A binder to this site on ureidoglycolate hydrolase from Pseudomonadota had to cover exposed hydrophobic side chains while accommodating the charges and backbone polar groups around them. The surface consisted largely of loops, and any polar group shielded from water there would need a new partner.

The target sequence was: MTSESARLAGEVTVIQLTVEAATPEALAPFGAVIGRQAPVTPVSVDFYKGAVKMSYPARFVCDHPVEVTLAQMDRRAGEVRYMERHFQHTQSFLPLAGKPFVAVMAPPSDGDLPDLSQVRAFRFDGTAGFAMHLGTWHEFPFAVEDGTDLVVLLSSQTGYDLKAKDAVTEEAHGPDLDKKDIVARTGNVFRFELS

The starting nanobody (VHH) sequence was: QVQLVESGGGLVQAGGSLRLSCAASGFTSEEAVSHWYRQAPGKEREWVAAIFWYTGSSHYADSVKGRFTISRDNAKNTVYLQMNSLKPEDTAVYYCNVKADEPPYIYGTYWGQGTQVTVSS

Predicted complex (target, then binder):
Amino acid sequence: MTSESARLAGEVTVIQLTVEAATPEALAPFGAVIGRQAPVTPVSVDFYKGAVKMSYPARFVCDHPVEVTLAQMDRRAGEVRYMERHFQHTQSFLPLAGKPFVAVMAPPSDGDLPDLSQVRAFRFDGTAGFAMHLGTWHEFPFAVEDGTDLVVLLSSQTGYDLKAKDAVTEEAHGPDLDKKDIVARTGNVFRFELS
Amino acid sequence: QVQLVESGGGLVQAGGSLRLSCAASGFTSEEAVSHWYRQAPGKEREWVAAIFWYTGSSHYADSVKGRFTISRDNAKNTVYLQMNSLKPEDTAVYYCNVKADEPPYIYGTYWGQGTQVTVSS
Repeated sequence: MTSESARLAGEVTVIQLTVEAATPEALAPFGAVIGRQAPVTPVSVDFYKGAVKMSYPARFVCDHPVEVTLAQMDRRAGEVRYMERHFQHTQSFLPLAGKPFVAVMAPPSDGDLPDLSQVRAFRFDGTAGFAMHLGTWHEFPFAVEDGTDLVVLLSSQTGYDLKAKDAVTEEAHGPDLDKKDIVARTGNVFRFELS
Repeated sequence: QVQLVESGGGLVQAGGSLRLSCAASGFTSEEAVSHWYRQAPGKEREWVAAIFWYTGSSHYADSVKGRFTISRDNAKNTVYLQMNSLKPEDTAVYYCNVKADEPPYIYGTYWGQGTQVTVSS
């Protein structure tokens, strides 16, 4: 039964994702790794007589006030129903305590939905964060352990767009945020094992 | 320097169509994003549509979905807004913008001057 046929019949097709290691090479279509493993050369190397070296692995771009938020996460089912993308900022998340998390993403797409064949799940080991490209489709990260905290950098516009969400579908469509119910639109749900 | 020029506005009867253009220069299109906004007299600026330049992927405000189409032509460095089934409430000044890097690596949002669209009943 195809994804379209399952949706028409009221059934939901499960797409099982293999959780992959979050390497800079694998992540390049989705965004930039923020960490020592990022493939960038430091450009400010004489700071404090060399005690501080600075590099620019990612740019945070945003045309509205930036919100610096704390997401306090506990484990939840490794299931993806909604995916969203941003037009006005390169949303970034940074782990605080070296705890792992899983990010489920698809690269920017040509259409108004993610390419379901390109949805991937990546396990971050807590030593690096990530800045998504404009248009990277994603779900909020998943904690592997209870009590996993992420700093999330995002546009204040995202909050305004969420206030205008549809109460029935839970979708939101604004100048920054495009949040869509992938199950309702395609008949497919993604699942993966948190390890 | 990034420069944007809107054109294509005018007077049209309800039910009619107009095509707006936003010609841009001075940026790299592969990482750029454009929006159309509109502002009616005495109202706040309202978002209409957005497009990624490199993929062409787009999305729309609910009030215009199905009637308006945003598109771009990378060769002409131009974003378009095709407006069909126009209503009097679509009357506004329409502004385009682009969010892009400008050499030497200055990221910003750049606006055009606007073009008037008037829809008579």

All structures and changes in binding described here were predicted, not measured. Residues were numbered sequentially along each chain, without an antibody numbering scheme. Each design was made from, and compared with, the best one so far, termed the incumbent.

## Design 1

S57->A removed a CDR2 hydroxyl from a residue that hydrogen-bonded to target R85 and the G111 backbone and lay against D110. The design was a far poorer predicted binder. No reliable pose emerged, suggesting that the starting loop depended on those polar contacts.

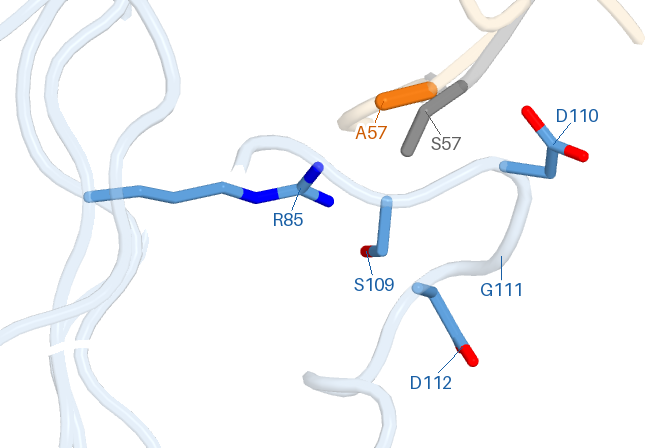
S57->A is overlaid on the earlier pose near target R85, D110 and G111, with the old side chain gray, the new orange and target residues blue. The close-ups each come from a single predicted structure, whose polar contacts are dashed; the text goes by what most predictions agree on, which may be fewer bonds.

## Design 2

T55->V replaced a CDR2 threonine that touched target S109 and D110 and hydrogen-bonded to the S109 backbone. The replacement was predicted to be harmless but was not retained. Valine rested against target P108, S109 and D110, and the added nonpolar contact may have offset the lost hydrogen bonding.

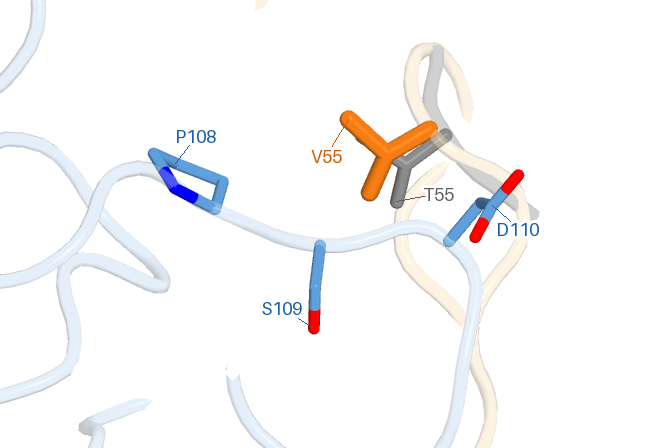
T55->V is shown beside target P108, S109 and D110.

## Design 3

F52->L shrank a CDR2 side chain that contacted target R85, F87, L134 and G135. Predicted affinity increased, and this design became the incumbent. Leucine kept target F87 and L134, while binder H35 gained a hydrogen bond to target Q88. Binder S57 gave up its bond to target R85 and met F87, suggesting that the smaller neighbor let the loop settle differently.

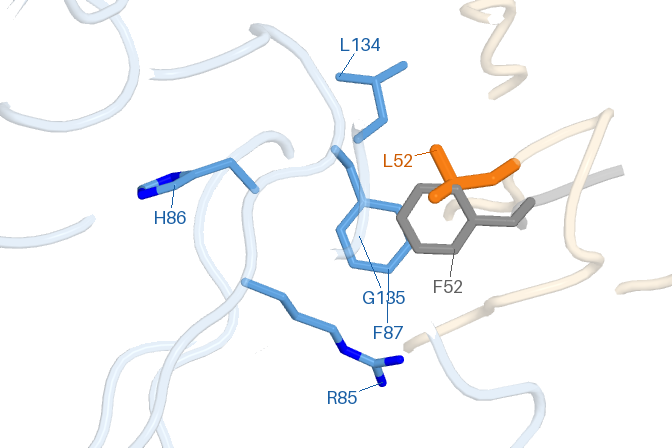
F52->L is shown among target R85, F87, L134 and G135.

## Design 4

S58->T/H59->R/Y107->R altered CDR2 and CDR3. The S58 backbone had bonded to target R85, H59 had touched target F87 and D178 and bonded to the G174 backbone, and Y107 had covered target V61, C62 and D63. By the model, the design was much less likely to bind. It had no dependable pose; exchanging flat rings for flexible cations was a plausible but unisolated cause.

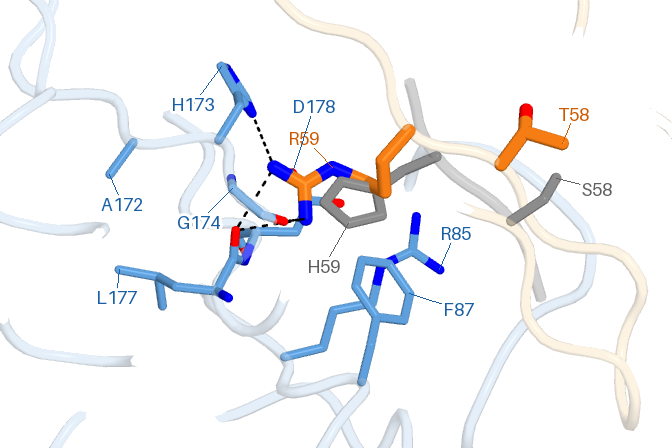
H59->R and S58->T are shown near target R85, F87, G174 and D178.

## Design 5

Y107->L alone removed the CDR3 ring lying across target V61, C62 and D63. Predicted affinity decreased sharply. The nanobody could not be placed reliably, perhaps because branched leucine fitted this stretch less well than a broad aromatic face.

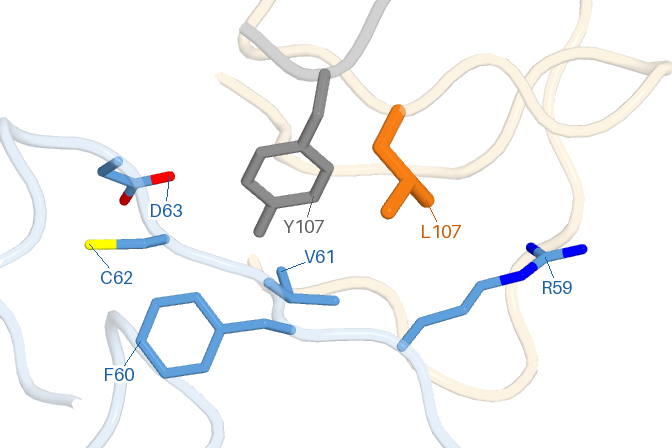
Y107->L is shown beside target V61, C62 and D63.

## Design 6

D101->N/Y105->G neutralized the CDR3 aspartate paired with target R59 and removed a tyrosine lacking steady target contact. The pair was predicted to be very harmful. No convincing complex formed; losing the salt bridge was a likely cause, though the glycine's effect could not be separated.

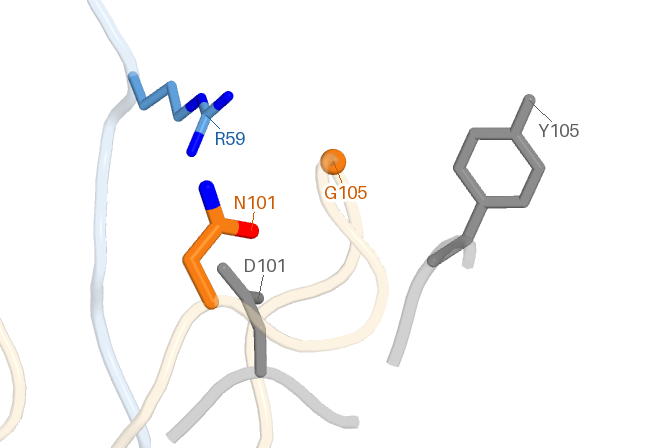
D101->N and Y105->G are shown with target R59.

## Design 7

T55->V/S57->A combined two earlier replacements, now alongside binder L52. Here T55 touched target P108, while S57 touched target F87 and bonded to the S109 backbone. The design was a far better predicted binder and became the incumbent.

V55 covered target P108 and S109, and A57 stayed against target F87. Binder E31 gained a salt bridge to target R59, and binder Y54 met target P108 and bonded to the L134 backbone. Neither replacement had helped the starting design. Because S57 had since lost its bond to target R85, its hydroxyl had probably become dispensable in a more hydrophobic setting.

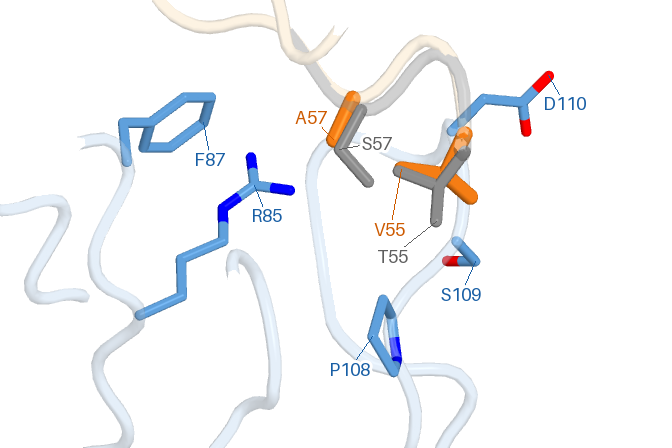
S57->A and T55->V are shown near target F87, P108 and S109.

## Design 8

A57->R/K99->L replaced the alanine on target F87 and the CDR3 lysine that touched target Q88 and paired with D63. Predicted affinity decreased greatly, and no pose was trustworthy. Arginine may have crowded target F87, or leucine may have left the D63 charge uncompensated.

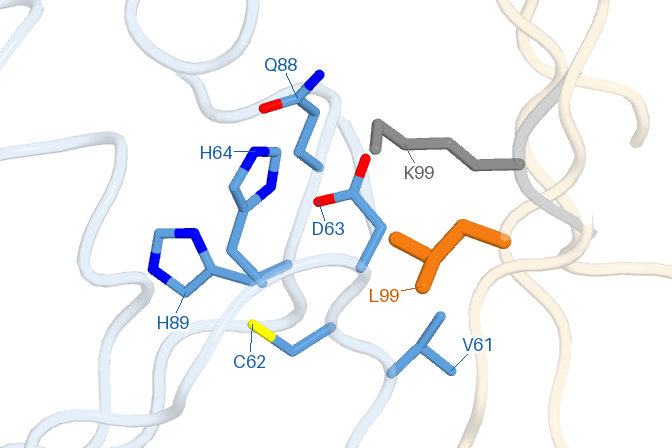
K99->L is shown near target D63 and Q88.

## Design 9

Y107->L was repeated in the newer incumbent, whose tyrosine still spanned target V61, C62 and D63. The result was a poorer predicted binder. Leucine reached only target V61, and binder T109 lost its backbone hydrogen bond to target D63, suggesting that the ring helped seat this part of CDR3.

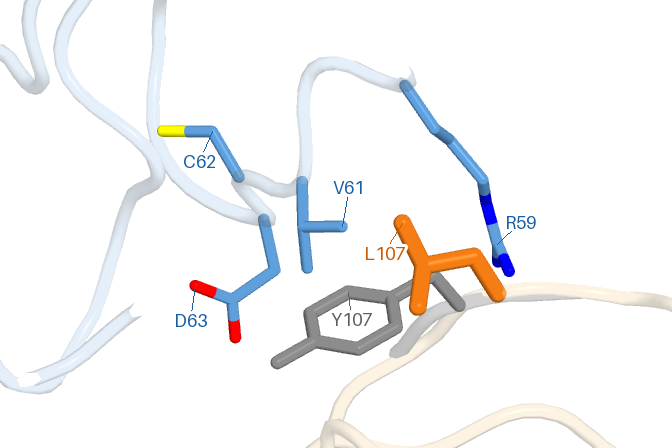
Y107->L is shown with target R59, V61, C62 and D63.

## Design 10

H35->Y/H59->Y enlarged two histidines. H35 in CDR1 had bonded to target Q88 and touched P175; H59 had contacted target F87, H173 and D178 and bonded to the G174 backbone. The model made binding much less likely and gave no reliable pose. Either tyrosine may have been too long to reproduce the hydrogen-bond geometry of an imidazole.

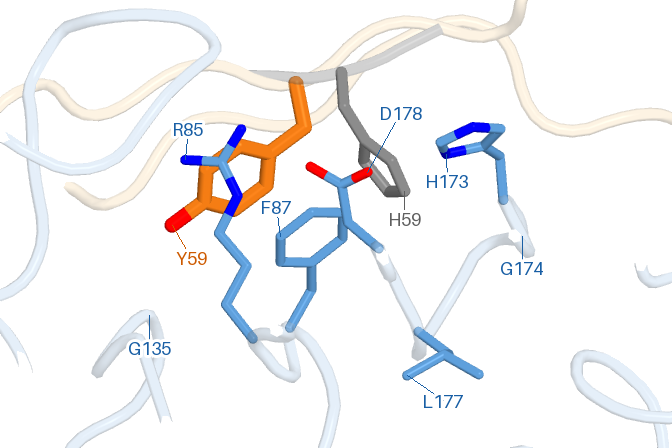
H59->Y is shown among target F87, H173, G174 and D178.

## Design 11

D101->N/Y105->G/Y107->L changed the CDR3 aspartate paired with target R59, a tyrosine grazing that arginine, and the ring on target V61, C62 and D63. The combination was predicted to be harmful. N101 only brushed target R59, and although L107 kept the ring's partners, binder T109 lost its hydrogen bonds to target D63. Weakened polar anchoring probably contributed.

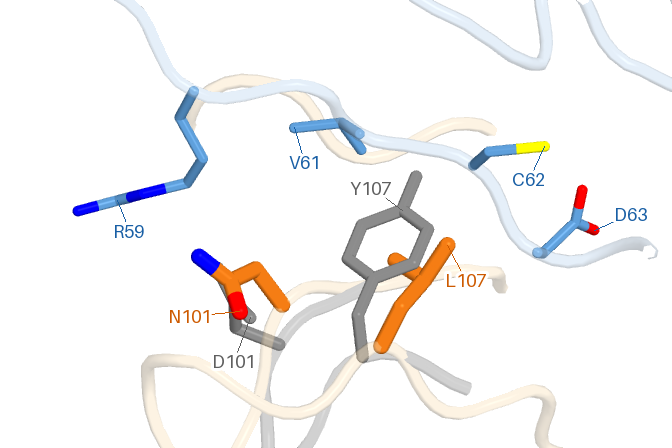
Y107->L and D101->N are shown near target R59, V61 and D63.

## Design 12

E102->D/I106->L/Y107->L altered two CDR3 residues without persistent contacts, plus the tyrosine over target V61, C62 and D63. Predicted affinity decreased. D102 and L106 remained unengaged, L107 no longer reached target D63, and the T109 backbone bond to that aspartate disappeared, as did binder E31's salt bridge. The resemblance to design 9 pointed to the missing ring.

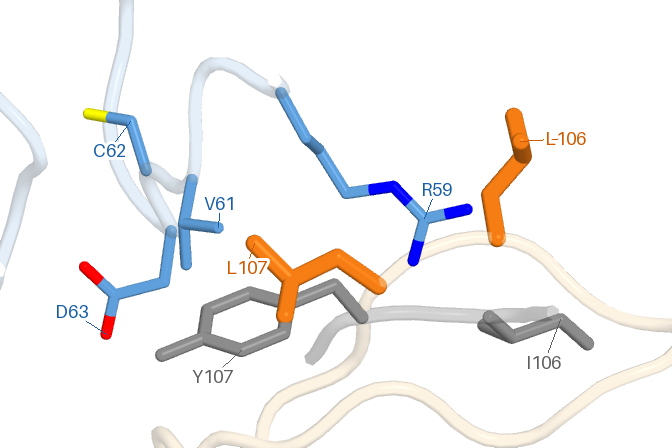
Y107->L and I106->L are shown near target V61, C62 and D63.

## Design 13

S34->T/Y54->G/G108->S involved every CDR. S34 had no steady contact, Y54 lay on target P108 and bonded to the L134 backbone, and G108 skimmed target D63. The design was a much poorer predicted binder. None of the new residues engaged the target consistently, and binder E31 and H35 lost their bonds to target R59 and Q88, respectively. Removing Y54 was the most direct explanation, though not the only possible one.

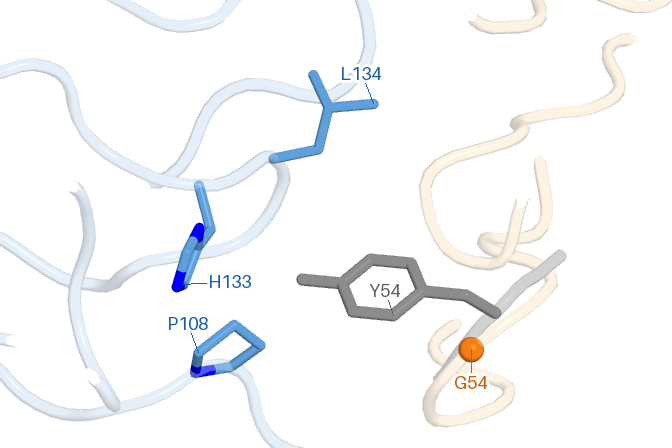
Y54->G is shown beside target P108, H133 and L134.

## Design 14

V55->Q/Y107->T replaced the valine on target P108 and S109 and the tyrosine on target V61, C62 and D63. Together they were predicted to be strongly harmful. Q55 kept only target P108, T107 made no lasting contact, and binder E31 switched from target R59 to H133 and L134. Reduced packing in both loops was the likely cost.

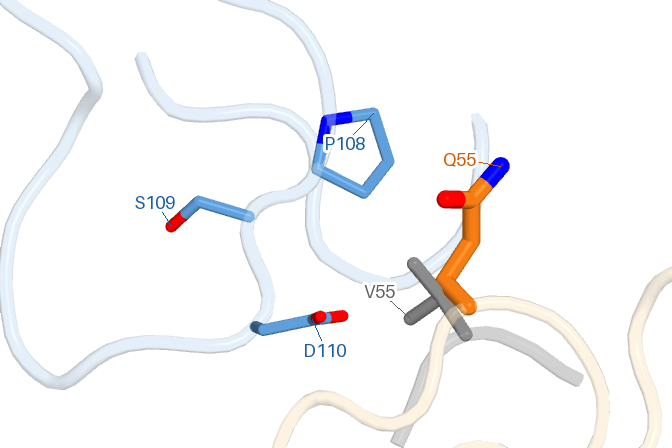
V55->Q is shown beside target P108, S109 and D110.

## Design 15

A50->I enlarged a CDR2 methyl group resting on target F87. By the model, the design was far less likely to bind. Isoleucine still touched that ring, but binder V33 lost it, binder H35 lost packing against target P175, and binder E31's salt bridge broke. The extra bulk probably wedged the surfaces apart.

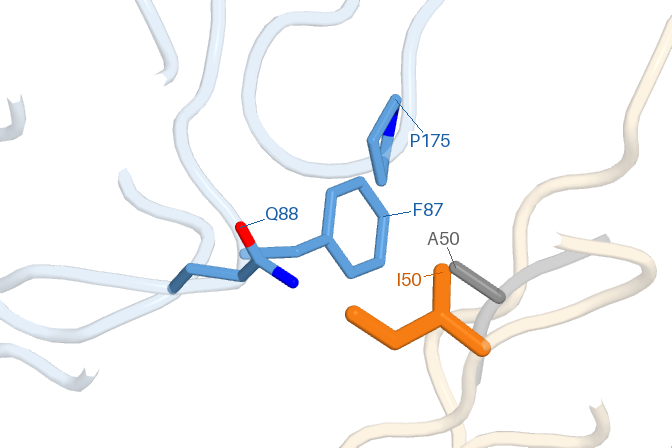
A50->I is shown near target F87, Q88 and P175.

## Design 16

E31->Q/G56->K/Y105->V changed a CDR1 glutamate that paired with target R59 and touched V61, a CDR2 glycine grazing target D110, and a tyrosine grazing target R59. Predicted affinity decreased steeply. Q31 and K56 made only glancing contacts and V105 no steady one, while binder Y54 lost target P108 and L134. Losing the salt bridge, with none formed by lysine, plausibly contributed.

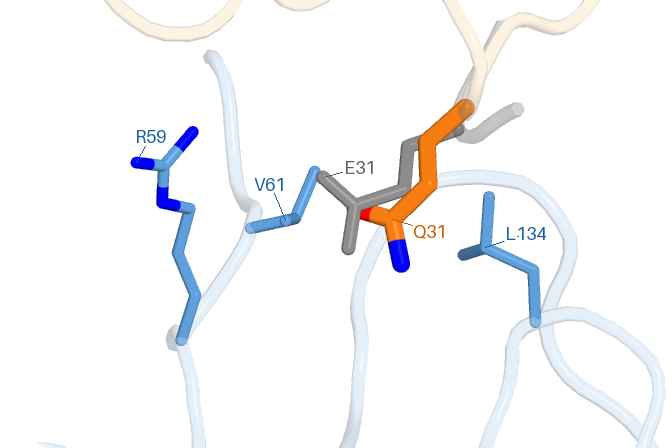
E31->Q is shown near target R59, V61 and L134.

## Design 17

G56->R placed a cation where glycine had scarcely reached target D110. Predicted affinity was essentially unchanged, and the incumbent stayed. Arginine formed a salt bridge and a backbone hydrogen bond with that aspartate, but binder Y54 lost target P108 and L134, and binder V55 lost target S109. The gains and losses apparently cancelled.

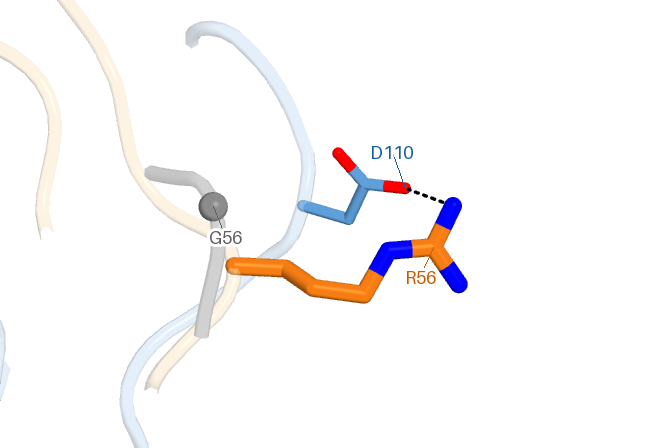
G56->R is shown beside target D110.

## Design 18

P104->G/Y105->G/I106->L changed a CDR3 segment whose only contact was the light touch of Y105 on target R59. The replacements were predicted to be helpful and were retained. None of the new residues contacted the target steadily, although binder framework residue K65 gained a salt bridge to target D112. Local contacts did not explain the gain; the glycines may have relieved loop strain.

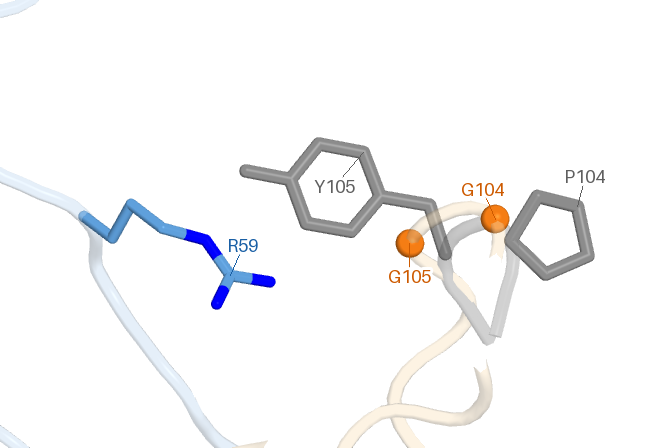
Y105->G and P104->G are shown with target R59.

## Requirements of the site

Design 18 was the best overall, carrying F52->L/T55->V/S57->A/P104->G/Y105->G/I106->L. It was a far better predicted binder than the starting nanobody, with a confidently modelled interface.

Its sequence was: QVQLVESGGGLVQAGGSLRLSCAASGFTSEEAVSHWYRQAPGKEREWVAAILWYVGASHYADSVKGRFTISRDNAKNTVYLQMNSLKPEDTAVYYCNVKADEPGGLYGTYWGQGTQVTVSS

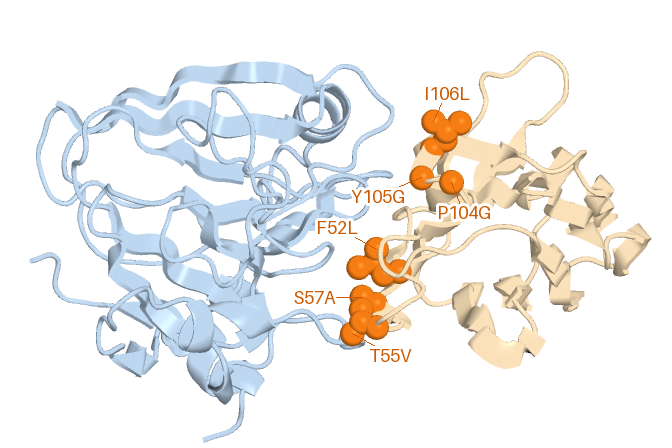
The final complex is shown with the target pale blue, the binder pale orange and side chains differing from the start as orange spheres.

The predictions favored compact nonpolar side chains around target F87, supplied by binder V33, A50, L52 and A57, with binder Y54 and V55 covering target P108. Alanine at 57 was favored only in the company of L52 and V55. In the modelled complex, binder H35 and H59 hydrogen-bonded to target Q88 and G174, and framework W47 lay along target H173 to P175.

Toward the edge, the predictions favored binder acids E31 and D101 facing target R59, binder K99 facing target D63, and an aromatic ring at binder position 107 over target V61 and C62. The evidence for the histidines and charged residues came only from combined replacements. The changes to avoid, by the model, were added bulk at binder position 50, loss of the ring at 107, and combinations that removed Y54, enlarged the histidines or broke those salt bridges.